Biochemist: The target is a ClpX-type ZB domain-containing protein from a Planctomycetota bacterium.

Target sequence: MAMPPYTIQCQACGAKASLKVASHWSDGETRELKTYSIVCDSCLDAALKMAKARHLHCQVLPGESIEPPGVWELGAGKSSGALVRRPDLENASQ

Starting nanobody, numbered sequentially: QVQLVESGGGSVQPGESLRLSCQASGRISSFDTWAWYRQAPGKQRELVARIYSDDELMYGDSAWGRFTISRDNTRNTVYLQMTSLNVEDTAVYYCNGKRRPAANRDKLDDYWGRGTQVTVSS

Here is the predicted structure of the unmutated complex.
Amino acid sequence: MAMPPYTIQCQACGAKASLKVASHWSDGETRELKTYSIVCDSCLDAALKMAKARHLHCQVLPGESIEPPGVWELGAGKSSGALVRRPDLENASQ
Amino acid sequence: QVQLVESGGGSVQPGESLRLSCQASGRISSFDTWAWYRQAPGKQRELVARIYSDDELMYGDSAWGRFTISRDNTRNTVYLQMTSLNVEDTAVYYCNGKRRPAANRDKLDDYWGRGTQVTVSS
């Protein structure tokens, strides 16, 4: 019996995902989230470290911007624009 | 002086797949990024997918999980594989390439194709 198609699995461990790790990106005219990963709570610290490394090496062309990685809560039936940002989760230990 | 020609658009039913191709007249390996954008009538252009020279990928929210951008440097071609299409994916799809000239890294060469129509109708 197949699981419902809208159940999102953690990309690191396969458990139910609860968080999106992403950066706000813009090319000066359009805006998007650059999603690094979708993970559960227990995989967040590793996901943030990887996202920060990818952000550090990200190419930024003239006229573009990309913010440091942030964390958003996933919600049932919510679009990306309706997700709640969790700044309290965005700082891993030094 | 690079020209981009998209192909592979057409009419499909919801749930079907399409592959778009973007043929470049010059070497795509010299570019910093390749991307697909789309624009539906009455809507703003939006990013669908982007691939960087180091193969880092970026997907717009509407495409995430369903579309895959890729490139073939030997064929000078950029692809967009689209799956699970729905009526909201109906748009003109544009291939885009951007390059910072080696002589002036603050400048940006910006190339666009003429677009290919994708129509998803039930």

Structural biologist: All structures and outcomes here come from computation, not from experiments.

Biochemist: What do K98N and L108Y, both in the nanobody's CDR3, do?

Structural biologist: This variant is expected to be a much weaker binder. The original Lys98 and Leu108 both rest against the target's Leu61. No reliable pose emerges afterward, so the new contacts are unknown and neither replacement can be singled out.

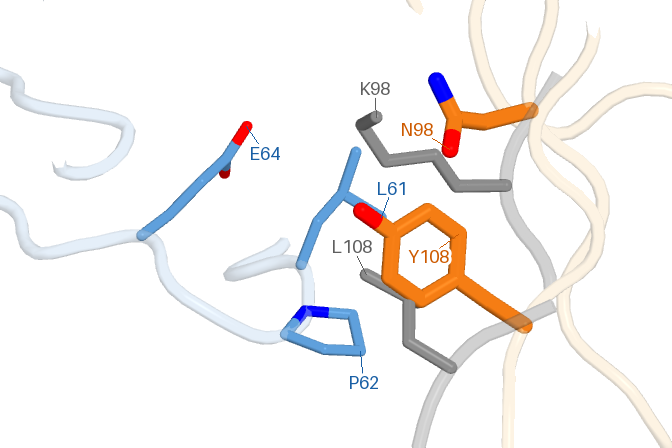
K98N and L108Y, with old side chains in gray, new ones in orange, and target Leu61, Pro62 and Glu64 in blue. In every panel, a dashed line is a polar contact in that particular model; a bond that most other predictions lack is treated as absent in the text.

Biochemist: What about L108I alone?

Structural biologist: It is predicted to improve binding and becomes the baseline. Isoleucine meets target Leu61 just as leucine does. Branching nearer the backbone may fit this loop better, though the contacts reveal no clear reason.

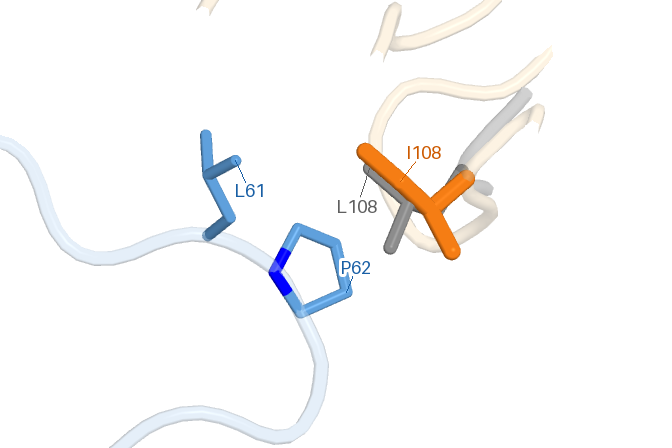
L108I beside target Leu61 and Pro62.

Biochemist: And S53L in CDR2 with D106P in CDR3?

Structural biologist: The pair is predicted to impair binding severely. Leucine cannot keep serine's hydrogen bond to target Gln59. Position 106 loses its faint touch on target Pro62, where the binder's Pro101 takes over from Arg100. The new proline may reshape CDR3, but either replacement could be responsible.

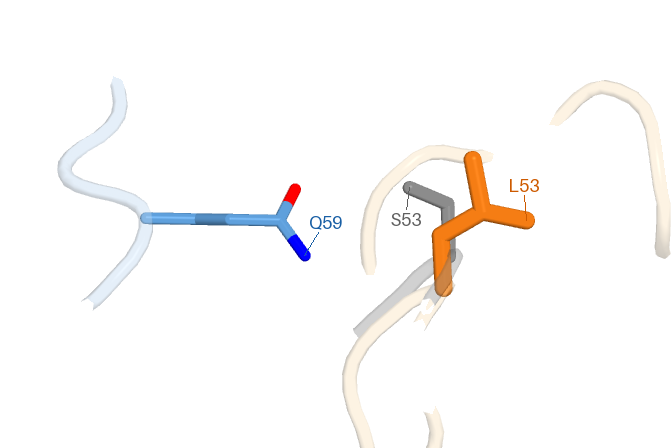
S53L beside target Gln59.

Biochemist: How do the CDR2 neighbors L57W and M58D fare?

Structural biologist: They are predicted to diminish binding greatly. Trp57 gains backbone hydrogen bonds to target Lys34 and Arg54, and Asp58 forms a salt bridge with that lysine. But methionine's packing against target Trp25 and Glu32 disappears, and the binder's Tyr37, Leu47 and Arg50 lose contacts with target Asp27, Trp25 and Glu64, respectively. The new polar bonds apparently cannot compensate.

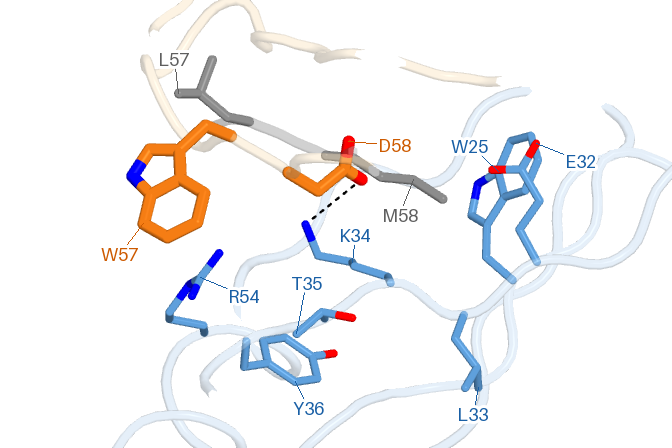
L57W and M58D with target residues including Trp25, Glu32, Lys34 and Arg54.

Biochemist: What happens with D32S in CDR1?

Structural biologist: The variant is expected to be a far weaker binder. Both aspartate and serine lie against target Leu61, so the contacts leave the drop unexplained.

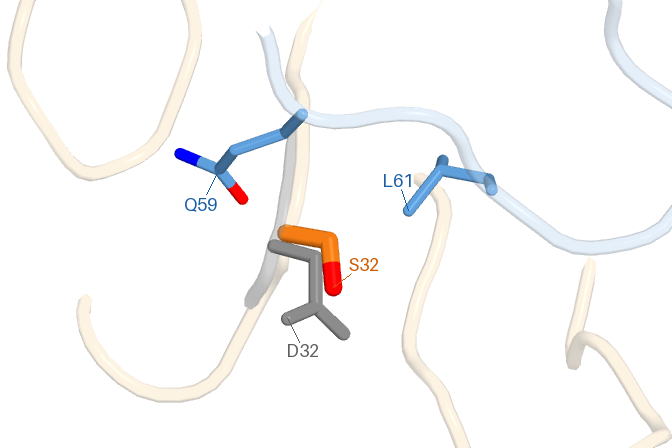
D32S near target Gln59 and Leu61.

Biochemist: Suppose Y52R in CDR2 is paired with I108G.

Structural biologist: That is predicted to impair binding sharply, and no dependable pose is found. In the baseline, the binder's Tyr52 leans on target Gln59, and its Ile108 on target Leu61. Removing both an aromatic ring and a branched side chain plausibly leaves this target loop poorly supported.

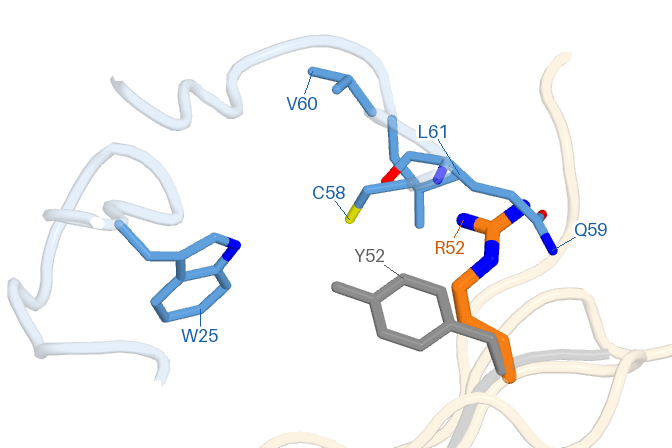
Y52R laid onto the baseline pose, with target Trp25 and Cys58 through Leu61.

Biochemist: What does E56W do in CDR2?

Structural biologist: It is predicted to diminish binding greatly. The binder's Glu56 forms salt bridges with target Lys34 and Arg54, which a bulky, neutral tryptophan cannot replace. Lost charge pairing is the likely cause, although the variant's pose is too uncertain to interpret.

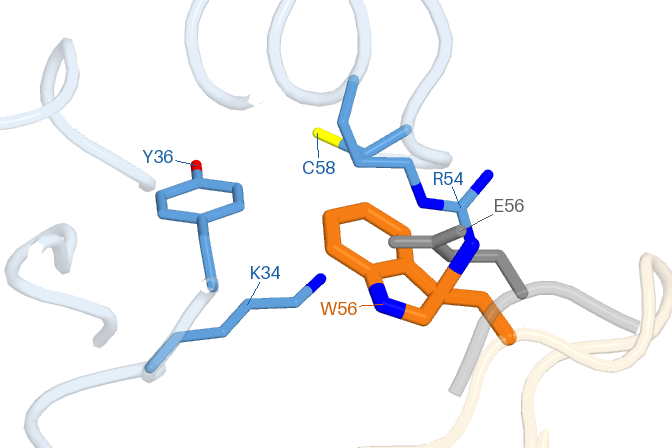
E56W with target Lys34, Tyr36, Arg54 and Cys58.

Biochemist: And reversing a CDR1 charge with D32K?

Structural biologist: This variant is expected to be a weaker binder. Lysine still meets target Leu61, and the binder's Leu57 gains a backbone hydrogen bond to target Lys34. However, CDR3's Arg100 lets go of target Leu61 and Pro62, and its Ile108 also leaves Leu61. Position 32 may influence how CDR3 settles.

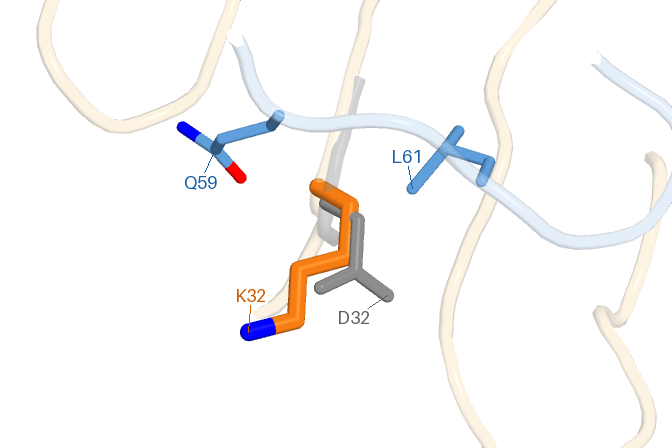
D32K near target Gln59 and Leu61.

Biochemist: What about R100I with I108V in CDR3?

Structural biologist: Predicted binding is about the same, so the baseline stays. Ile100 covers target Leu61 and Pro62 as arginine does, suggesting that packing matters more than charge there. Position 108 moves from target Leu61 to Pro62, and the binder's Asp32 loses its Leu61 contact.

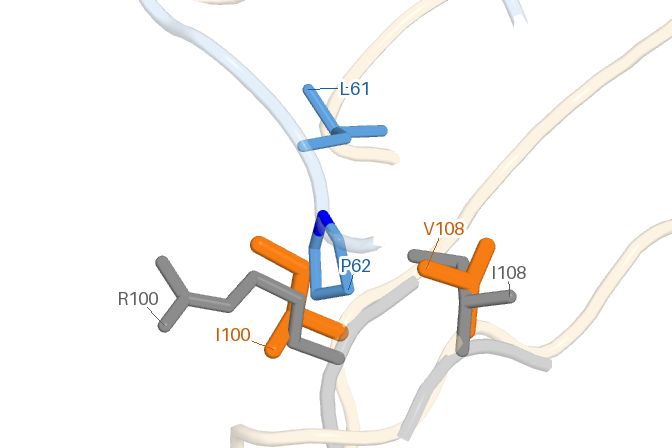
R100I and I108V beside target Leu61 and Pro62.

Biochemist: And I108V with its neighbor K107Y?

Structural biologist: Binding is predicted to be essentially unchanged, and neither replacement is kept. Val108 again shifts to target Pro62. Position 107 only grazes that proline as either lysine or tyrosine, which probably explains its tolerance.

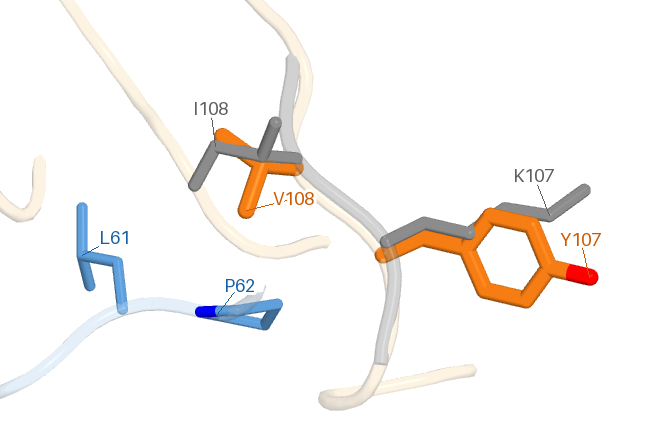
K107Y and I108V with target Leu61 and Pro62.

Biochemist: How does D32Y turn out?

Structural biologist: It is predicted to impair binding severely. Tyrosine keeps the contact with target Leu61 and hydrogen-bonds to target Asp27, but the pose shifts. The binder's Tyr37 loses its own bond to Asp27, and its Thr33 leaves Leu61. The ring may be hard to accommodate, yet size cannot be the whole story, since serine also fares worse than aspartate.

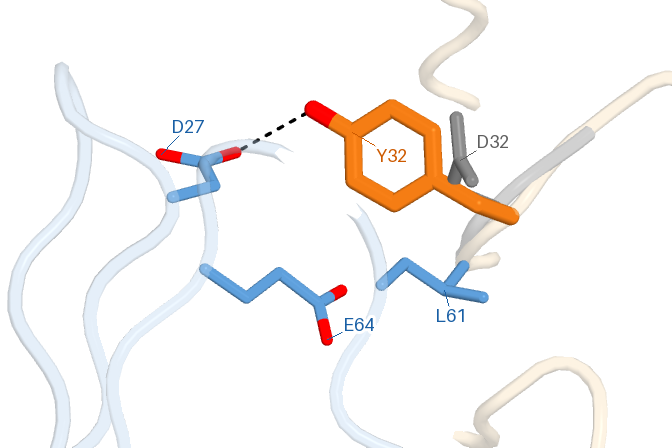
D32Y, with the baseline laid onto the new pose, near target Asp27, Leu61 and Glu64.

Biochemist: What follows from T33A in CDR1 and Y59D in CDR2?

Structural biologist: Together they are predicted to diminish binding. Alanine scarcely reaches target Leu61, which threonine sits against. Tyr59 brushes target Leu33 and Thr35, while aspartate brushes only Leu33. The smaller side chains may give up useful packing, even though the binder's Tyr52 gains contacts with target Trp25, Leu61 and Glu64.

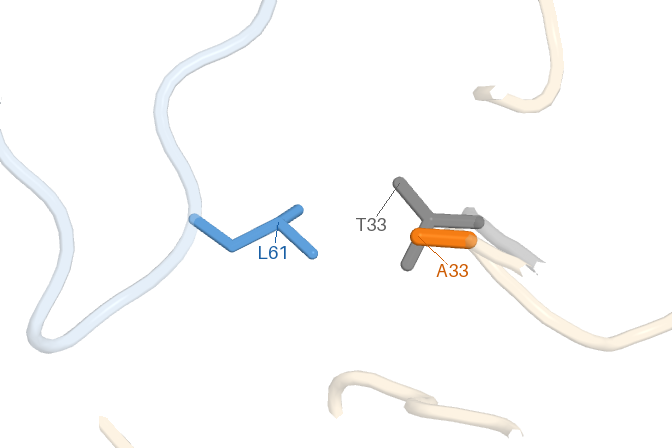
T33A beside target Leu61.

Biochemist: What about S53K in CDR2 with K98R in CDR3?

Structural biologist: This variant is expected to be a stronger binder, and both replacements join L108I in the baseline. Arg98 stays against target Leu61 and adds salt bridges to target Asp27 and Glu64. Lys53 gives up serine's hydrogen bond to target Gln59, and the binder's Thr33 slips off Leu61. Arginine's reach toward the acidic residues is a plausible source of the gain, but no variant isolates it.

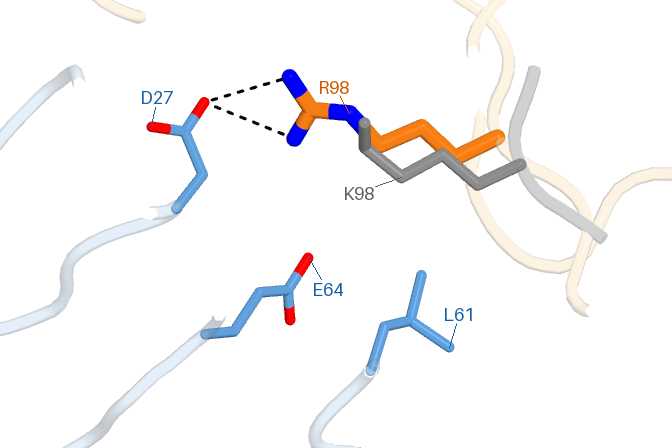
K98R with target Asp27, Leu61 and Glu64.

Biochemist: From there, what do Y52R and I108V do?

Structural biologist: They are predicted to impair binding greatly. The binder's Tyr52 lies against target Lys34, Cys58 and Gln59. Arginine instead bonds to the Gln59 backbone and pairs with target Glu64 in a shifted pose. Position 108 abandons target Leu61 and Pro62 for Glu29, and the binder's Met58 and Asp61 lose hold of target Glu32. Since valine is tolerated in earlier variants, suspicion falls mainly on Y52R.

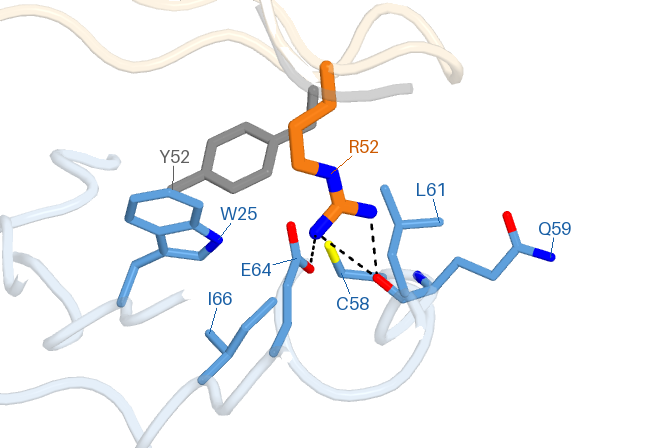
Y52R, with the baseline laid onto the new pose, near target residues including Cys58, Gln59, Leu61 and Glu64.

Biochemist: And R105N in CDR3?

Structural biologist: It is predicted to leave binding much as it is, and is not carried forward. Arginine only skims target Pro62 and asparagine makes no lasting contact, so little seems to be at stake.

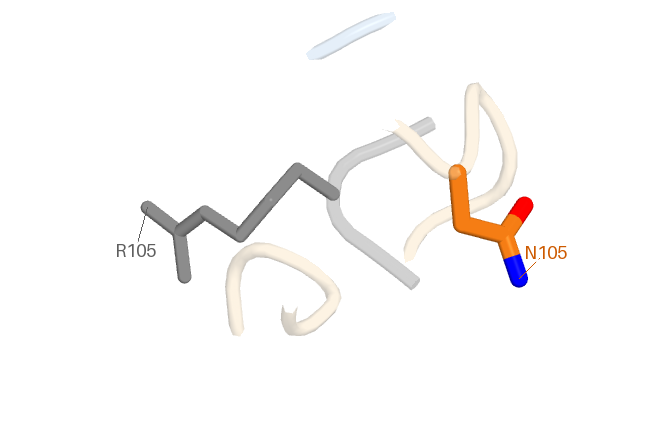
R105N, with no target residue close enough to be drawn.

Biochemist: What do D54S in CDR2 and I108N in CDR3 give?

Structural biologist: They are predicted to boost binding, and both are kept. Asp54 has no stable partner, whereas serine nestles against target His57 and hydrogen-bonds to its backbone. Asn108 preserves isoleucine's contacts with target Leu61 and Pro62 while adding a hydrogen bond to the Pro62 backbone. The binder's Glu56 also gains packing against target Arg54. Compact polar side chains seem to suit these accessible backbone groups, though their separate contributions are unknown.

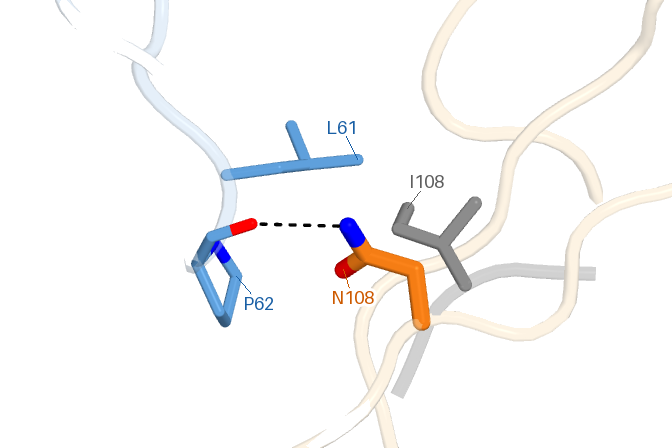
I108N beside target Leu61 and Pro62.

Biochemist: Which design comes out best overall?

Structural biologist: The one carrying S53K, D54S, K98R and L108N, which is expected to be a much stronger binder than the starting nanobody.

Its sequence: QVQLVESGGGSVQPGESLRLSCQASGRISSFDTWAWYRQAPGKQRELVARIYKSDELMYGDSAWGRFTISRDNTRNTVYLQMTSLNVEDTAVYYCNGRRRPAANRDKNDDYWGRGTQVTVSS

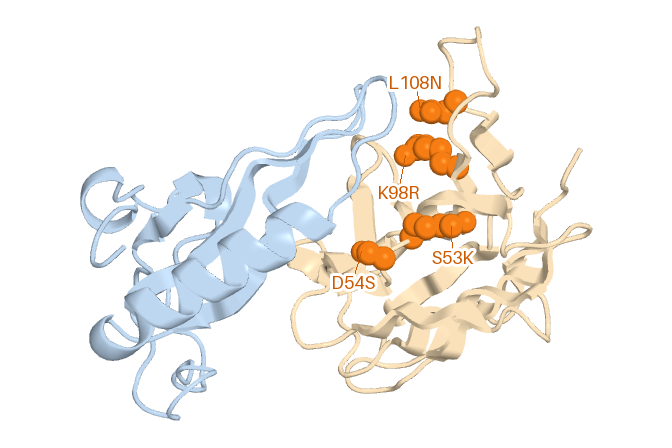
The whole final complex, with the target pale blue, the binder pale orange, and side chains that differ from the start as orange spheres.

Biochemist: So what does this target want from a binder?

Structural biologist: The predictions favor matched charges around a well-packed center. The binder's acidic Glu56 faces target Lys34 and Arg54, while its Arg98 and Arg50 pair with target Asp27 and Glu64. Its hydrophobic Met58 and Leu47 cover target Trp25, and its aromatic Tyr52 rests on target Cys58 and Gln59. Framework residues Tyr37, Arg45, Asp61 and Trp64 also make contacts, though no variant replaces them.

On the target's Leu61 and Pro62, the predictions favor packing from CDR3, with arginine or isoleucine at 100 and a medium-sized side chain at 108. Binder Asn108 and Ser54, which both bond to the target backbone, are favored as a pair. Binder positions 105 and 107 appear tolerant.

The predictions argue against replacing the binder's Asp32, or placing arginine at 52 or tryptophan at 56. Aspartate at 58 and glycine or tyrosine at 108 also fare poorly, though only seen alongside other replacements. New polar bonds tend not to pay when they come with a shifted pose or lost packing on target Trp25.